Engineer: A phenylalanine on one of the target's helices sits among several binder side chains. That target is a DUF1871 domain-containing protein from Staphylococcus massiliensis, and the binder is a 92-residue minibinder.

Target: MNNNDLNIELYKLIANWNPMNFDDPTLGDAEVYEVMDQVHQLGEPDKIAHEIQNIYQFSFETTIPYERCKAIADQAVALKSSCKVN

Starting binder: QSVVEMIVSLMQVIAQGLFLYEVAKENPELKEALQELKRLGREMYIAAKKGEDVSELKEEIIEILESLPEEVREKILEKHEERKDEMERLRQ

A model of the two together, with the target as the first chain:
């Protein structure tokens, strides 16, 4: 999976997660891109999960439970791993 | 006007959200102003989709932008310019 395909899959994963439950998910697109940045910069799911919490806390003053953020971080790292072999 | 020109440049990306998390990390004293800017940008996006008048929201956004150091305003624009092509592609 090339880097462009990875970004498509990451966007779909995180946007479909939609933790703020927007009727129009594009209302959360900035946060999706900010999460994608952390996925690209960080390798450890625990660190990514904490940054997800921080991103949504900043934007919406809401603390998403860590385990929800960890589940998304684990899936994002799994997508990255399928790309790096190639 | 310089500020108006900056707002016009931001209007196309403000409606899709602002990439302010990293700017706020680099400038923690501005956290509350940047949070308000993000909230107003989202409200403007919603109003624009409904075809509602956004003039008052634009004025509020200008006031916050004028309160920021110039280098912070420039960083906000730079981050959006860096990502506008990817945002547009992913939303297609």
């Amino acid at each position: 999976m090339n880097n462009n395909d990875l970004n498509i899959e990451l966007y779909k994963l995180i946007a479909n997660w939609n933790p703020m439950n927007f009727d129009d998910p594009t209302l959360g697109d900035a946060e999706v891109y900010e999460v994608m940045d952390q996925v690209h910069q960080l390798g450890e799911p625990d660190k990514i999960a904490h940054e997800i919490q921080n991103i949504y806390q900043f934007s919406f003053e809401t603390t998403i439970p860590y385990e929800r953020c960890k589940a998304i971080a684990d899936q994002a790292v799994a997508l990255k791993s399928s790309c790096k072999v190639n | 006007q310089s500020v108006v020109e900056m707002i016009v440049s931001l209007m196309q990306v403000i409606a899709q959200g602002l990439f302010l998390y990293e700017v706020a990390k680099e400038n923690p004293e501005l956290k509350e102003a940047l949070q308000e800017l993000k909230r107003l940008g989202r409200e403007m996006y919603i109003a624009a989709k409904k075809g509602e008048d956004v003039s008052e929201l634009k004025e509020e956004i200008i006031e916050i932008l004028e309160s920021l150091p110039e280098e912070v305003r420039e960083k906000i624009l730079e981050k959006h310019e860096e990502r506008k092509d990817e945002m547009e592609r992913l939303r297609q």

Analyst: That is target Phe58, near the acidic Glu31 and Glu34. All structures and binding effects here are computed, from a model's judgment of the interface, rather than measured.

Engineer: What about Q35Y/K38M? Binder Gln35 hydrogen-bonds to target Phe58's backbone, and binder Lys38 pairs with target Glu31 and Glu34.

Analyst: The variant ranks far worse, and the model cannot place it reliably. Methionine cannot form those salt bridges and tyrosine may crowd the site, but their effects are inseparable.

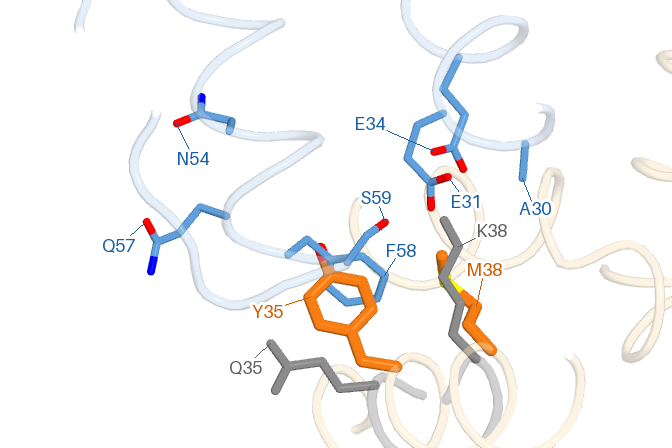
Q35Y/K38M overlaid on the earlier pose near target Glu31, Glu34 and Phe58, with old side chains gray, new ones orange and target residues blue. Only one of the repeated predictions is pictured each time, with dashes for its possible hydrogen bonds; the text goes by what most predictions agree on, which may be fewer bonds.

Engineer: And Q16I/L34M/Q35M? Binder Gln16 grazes target Ala30, while binder Leu34 and Gln35 rest against target Phe58.

Analyst: It ranks about level, so the starting design remains the current lead. Both methionines meet target Phe58, and binder Met35 also reaches target Glu61. That packing may offset the lost hydrogen bond.

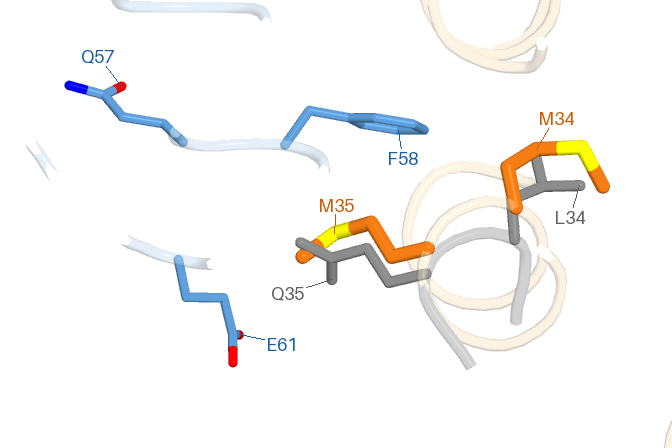
L34M/Q35M beside target Gln57, Phe58 and Glu61.

Engineer: K38T/R91I removes binder Lys38's salt bridges and the one from binder Arg91 to target Asp29.

Analyst: Predicted binding hardly changes. Threonine still touches target Ser59, and isoleucine finds no lasting partner. Those bridges appear dispensable here, so lost charge alone probably doesn't explain Q35Y/K38M.

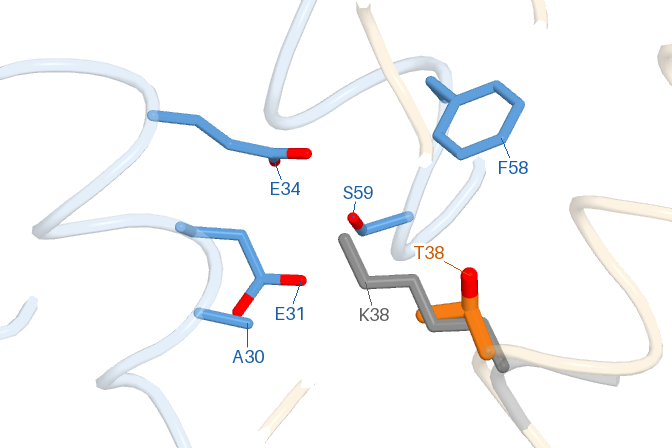
K38T near target Glu31, Glu34 and Ser59.

Engineer: How does K31F/K49F/L90Y fare? Binder Lys31 lies against target Phe58, binder Lys49 pairs with target Asp24, and binder Leu90 contacts target Asn7, Ile8 and Tyr33.

Analyst: It is much less likely to bind, by the model, and has no dependable placement. Three new rings may be too bulky, though none can be singled out.

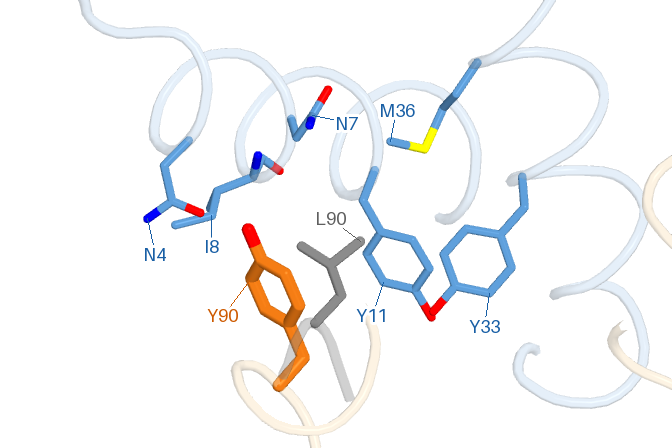
L90Y overlaid on the earlier pose near target Asn7, Ile8 and Tyr33.

Engineer: Take Q12E/F19G/L34I. Binder Gln12 has no regular partner, binder Phe19 meets target Tyr33, and binder Leu34 meets target Phe58.

Analyst: The ranking is essentially unchanged. Glycine only brushes target Glu34, and isoleucine only brushes target Phe58. Binder Arg83 now lies against target Tyr33, perhaps compensating for the missing ring.

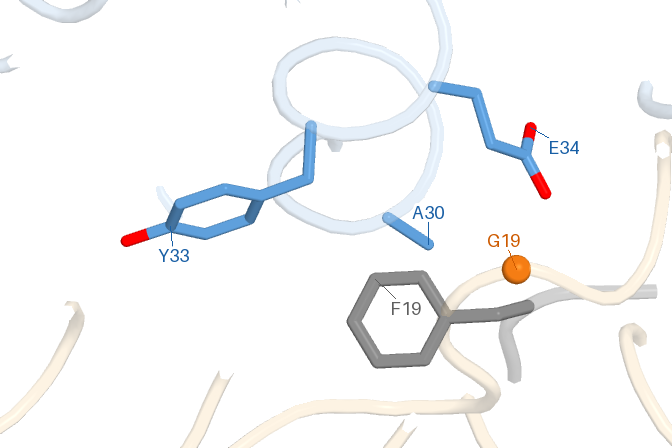
F19G near target Ala30, Tyr33 and Glu34.

Engineer: What of K31Y/E86A? Binder Lys31 touches target Phe58, and binder Glu86 hydrogen-bonds to target Asn7.

Analyst: It is expected to hurt badly, and the binding arrangement is uncertain. Both variants with a ring at binder position 31 rank poorly, suggesting a bad fit, although the lost hydrogen bond could also matter.

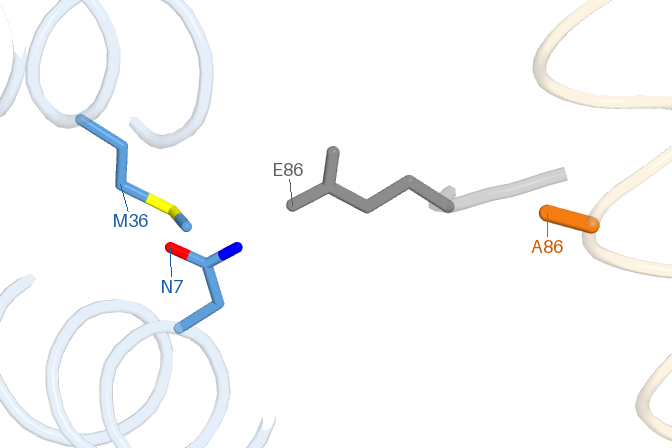
E86A overlaid on the earlier pose near target Asn7 and Met36.

Engineer: Consider F19G/E22S/R42I. Binder Phe19 contacts target Tyr33, binder Glu22 sits near the like-charged target Asp37, and binder Arg42 engages target Leu27, Glu31 and Phe60.

Analyst: It ranks much like the current lead. Isoleucine retains only target Phe60. Binder Gly19 and Ser22 hydrogen-bond to target Glu34, replacing the backbone bonds from binder Leu20 and Tyr21. Relieved repulsion may balance the lost salt bridge.

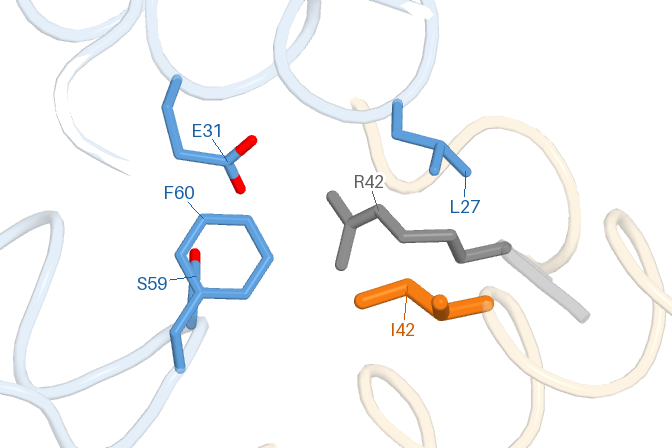
R42I near target Leu27, Glu31 and Phe60.

Engineer: Q35P/K38E/L90F changes binder Gln35 at target Phe58, binder Lys38 at the two target glutamates, and binder Leu90 at target Ile8.

Analyst: That ranks far worse, with no trustworthy arrangement. Proline can disrupt a helix, glutamate would face two negative charges, and phenylalanine adds bulk. Any could contribute.

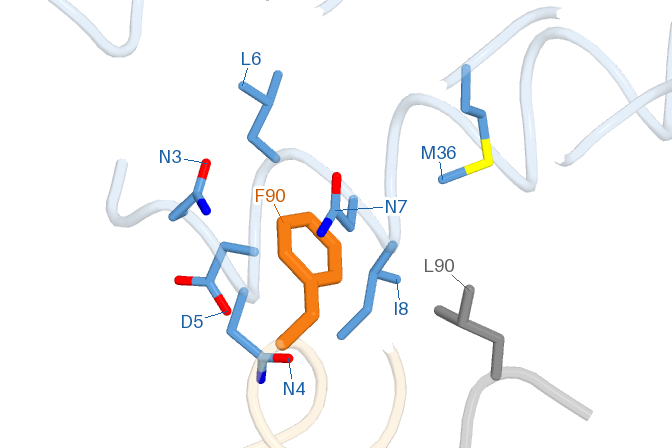
L90F overlaid on the earlier pose near target Asn4, Asn7 and Ile8.

Engineer: And L20F/Y21A/L90I? Binder Leu20 touches target Phe58, and binder Leu90 touches target Ile8. Binder Tyr21 hydrogen-bonds to target Glu51 and lies across target Asn54, Ile55 and Phe58.

Analyst: Predicted binding falls sharply. Phenylalanine keeps leucine's contacts, and isoleucine trades target Ile8 for Tyr11. Alanine loses target Glu51 and Asn54, making the missing tyrosine a plausible cause.

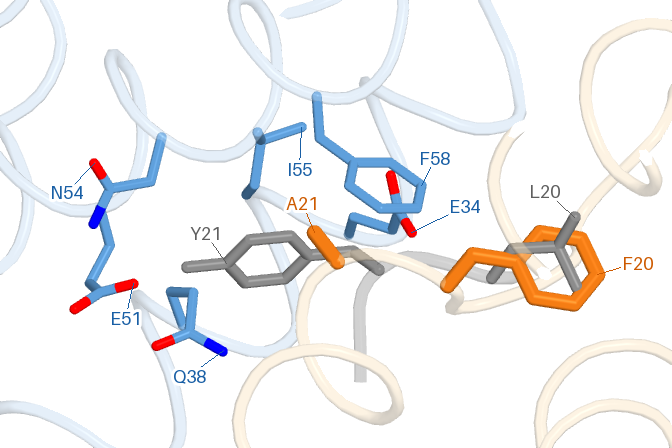
L20F/Y21A near target Glu34, Glu51, Asn54, Ile55 and Phe58.

Engineer: Y21L/R89Q/R91H replaces that same tyrosine, along with binder Arg89, which skims target Asn4, and binder Arg91, paired with target Asp29.

Analyst: It ranks worse. The binder shifts, histidine meets target Tyr33, and glutamine has no stable contact. Leucine preserves much of the packing but loses the hydrogen bonds to target Glu34 and Glu51. Binder position 21 may therefore need both a ring and a hydroxyl.

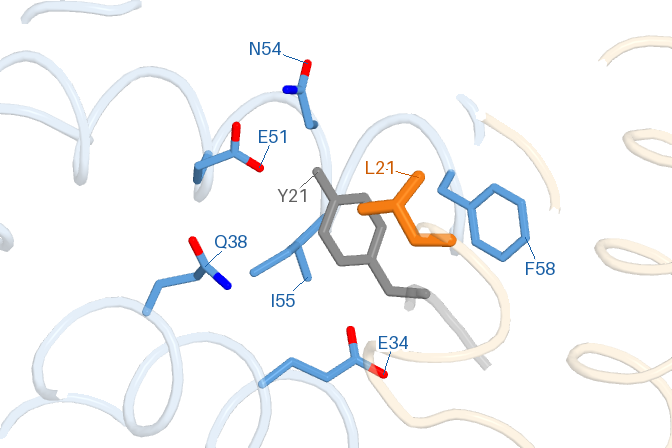
Y21L near target Glu51, Asn54, Ile55 and Phe58.

Engineer: What happens with G17V/Q35L/M87F? Binder Gly17 grazes target Ala30, binder Gln35 bonds to target Phe58, and binder Met87 contacts target Tyr33.

Analyst: It is far less likely to bind, by the model, which finds no convincing placement. Valine might strain a loop shaped around glycine, or phenylalanine might crowd target Tyr33. There are no reliable contacts to settle it.

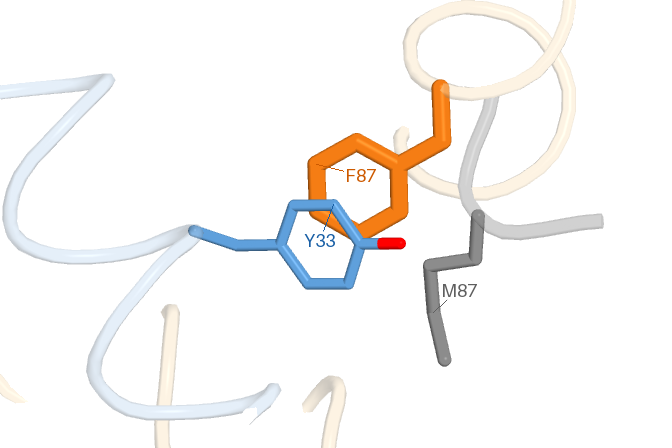
M87F overlaid on the earlier pose beside target Tyr33.

Engineer: How about A24S/K38R? Binder Ala24 touches target Phe58, and binder Lys38 bonds to target Glu31, Glu34 and Ser59.

Analyst: This is expected to help, and it becomes the current lead. Serine keeps alanine's contact. Arginine retains lysine's bonds and adds packing against target Phe58, while binder Phe19 gains target Glu34 and Asp37. Arginine's broad, flat tip may suit an acidic patch beside a ring, though serine could share the credit.

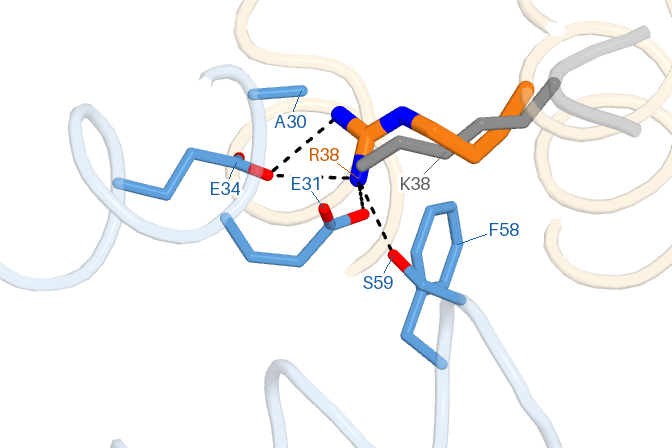
K38R among target Glu31, Glu34, Phe58 and Ser59.

Engineer: On that lead, what does F19H/K25N do? Binder Phe19 spans target Tyr33, Glu34 and Asp37, and binder Lys25 pairs with target Glu51.

Analyst: It ranks far worse and cannot be positioned with confidence. Earlier variants tolerate glycine at binder position 19, so losing phenylalanine seems an incomplete explanation. Histidine's polarity or the missing salt bridge may matter.

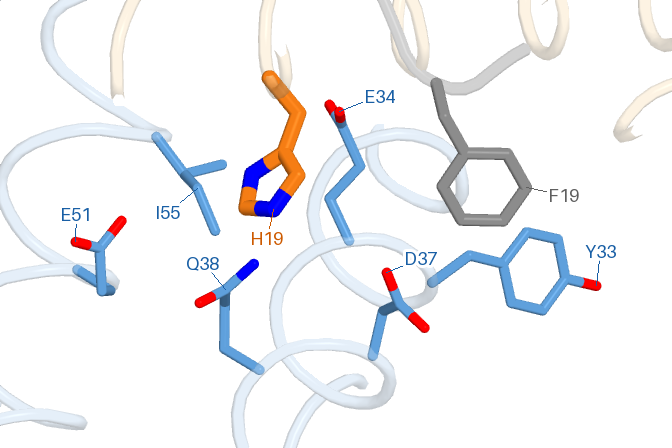
F19H overlaid on the earlier pose near target Tyr33, Glu34 and Asp37.

Engineer: And E22V/K31R/R83W? Binder Glu22 is near target Asp37, binder Lys31 now only skims target Phe58, and binder Arg83 pairs with target Asp37.

Analyst: It is more likely to bind, by the model, and takes over as the current lead. Valine removes a like charge, and arginine restores packing on target Phe58. Tryptophan covers target Met36, Asp37 and His40 and hydrogen-bonds to that aspartate, which also gains a salt bridge from binder Lys79. Less repulsion and more buried surface probably work together.

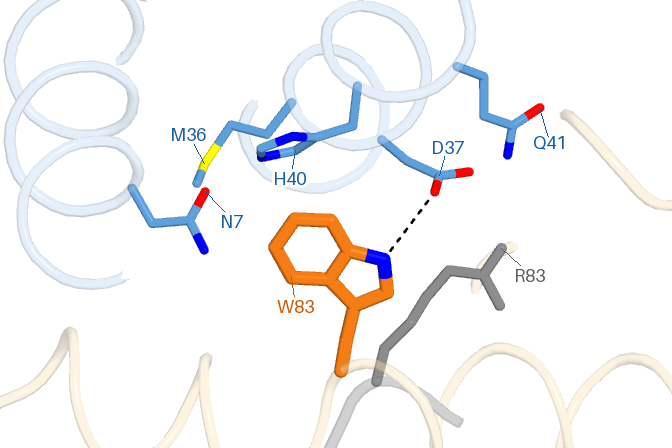
R83W beside target Met36, Asp37 and His40.

Engineer: What about Q16P/W83F? Binder Gln16 brushes target Ala30 and Tyr33, and binder Trp83 has the contacts just described.

Analyst: It is expected to hurt. Proline still grazes target Ala30, but phenylalanine holds no consistent contact. It is smaller than tryptophan and lacks the ring NH that can donate a hydrogen bond, though proline may also be responsible.

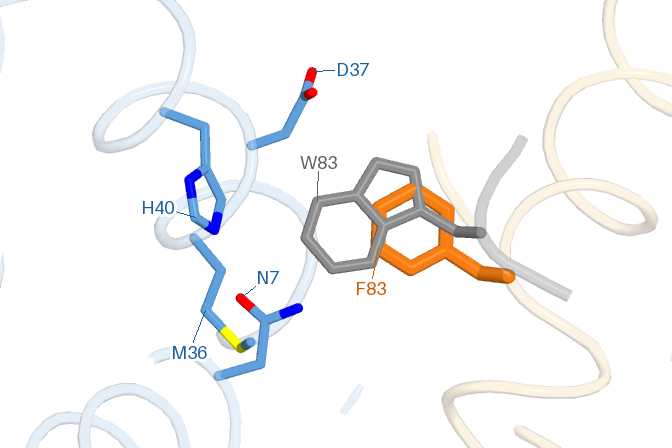
W83F near target Met36, Asp37 and His40.

Engineer: And Q16P/F19G, changing that glutamine again and removing binder Phe19 from target Tyr33, Glu34 and Asp37?

Analyst: The variant ranks worse. Proline settles against target Ala30, glycine's backbone bonds to target Glu34, and binder Trp83 loses its hydrogen bond. Since earlier variants tolerate F19G, the proline shared by both Q16P variants is suspect, although phenylalanine may matter more in this lead.

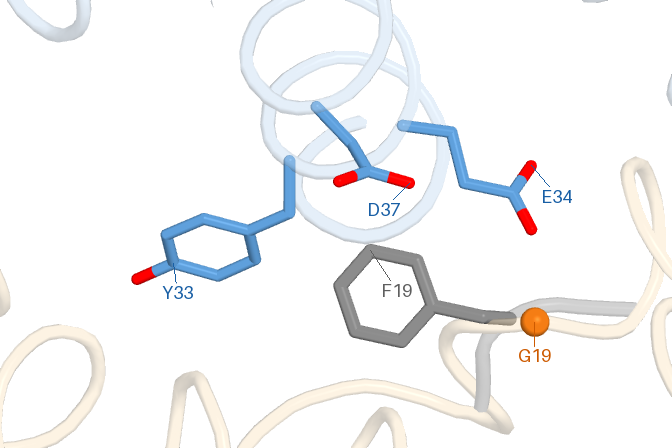
F19G beside target Tyr33, Glu34 and Asp37.

Engineer: Which design comes out best overall?

Analyst: The one carrying mutations E22V/A24S/K31R/K38R/R83W. It ranks far better than the start, with a confidently predicted interface.

Final binder: QSVVEMIVSLMQVIAQGLFLYVVSKENPELREALQELRRLGREMYIAAKKGEDVSELKEEIIEILESLPEEVREKILEKHEEWKDEMERLRQ

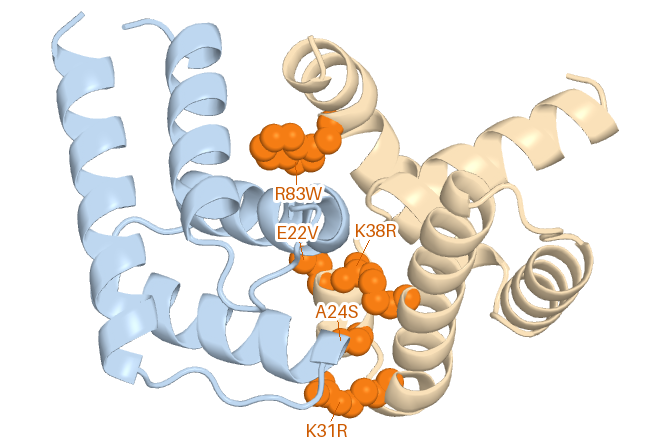
The final complex, with the target pale blue, the binder pale orange and side chains that differ from the start as orange spheres.

Engineer: So what does this target want?

Analyst: The predictions favor surrounding target Phe58 with binder Leu20, Tyr21, Ser24, Arg31, Leu34, Gln35 and Arg38. Tyrosine suits binder position 21, where it packs and hydrogen-bonds to target Glu51. The target's acids are met by positive side chains: binder Arg38 and Arg42 at Glu31, Arg38 also at Glu34, Lys25 at Glu51 and Lys79 at Asp37, though not every bridge seems essential. Around target Met36, Asp37 and His40, the model favors tryptophan at binder position 83 and an uncharged residue at 22.

It disfavors variants with rings at binder positions 31, 87 or 90, proline at 16 or 35, glutamate at 38, or a smaller residue at 21. These mutations all come in combination, so each individual preference remains an inference.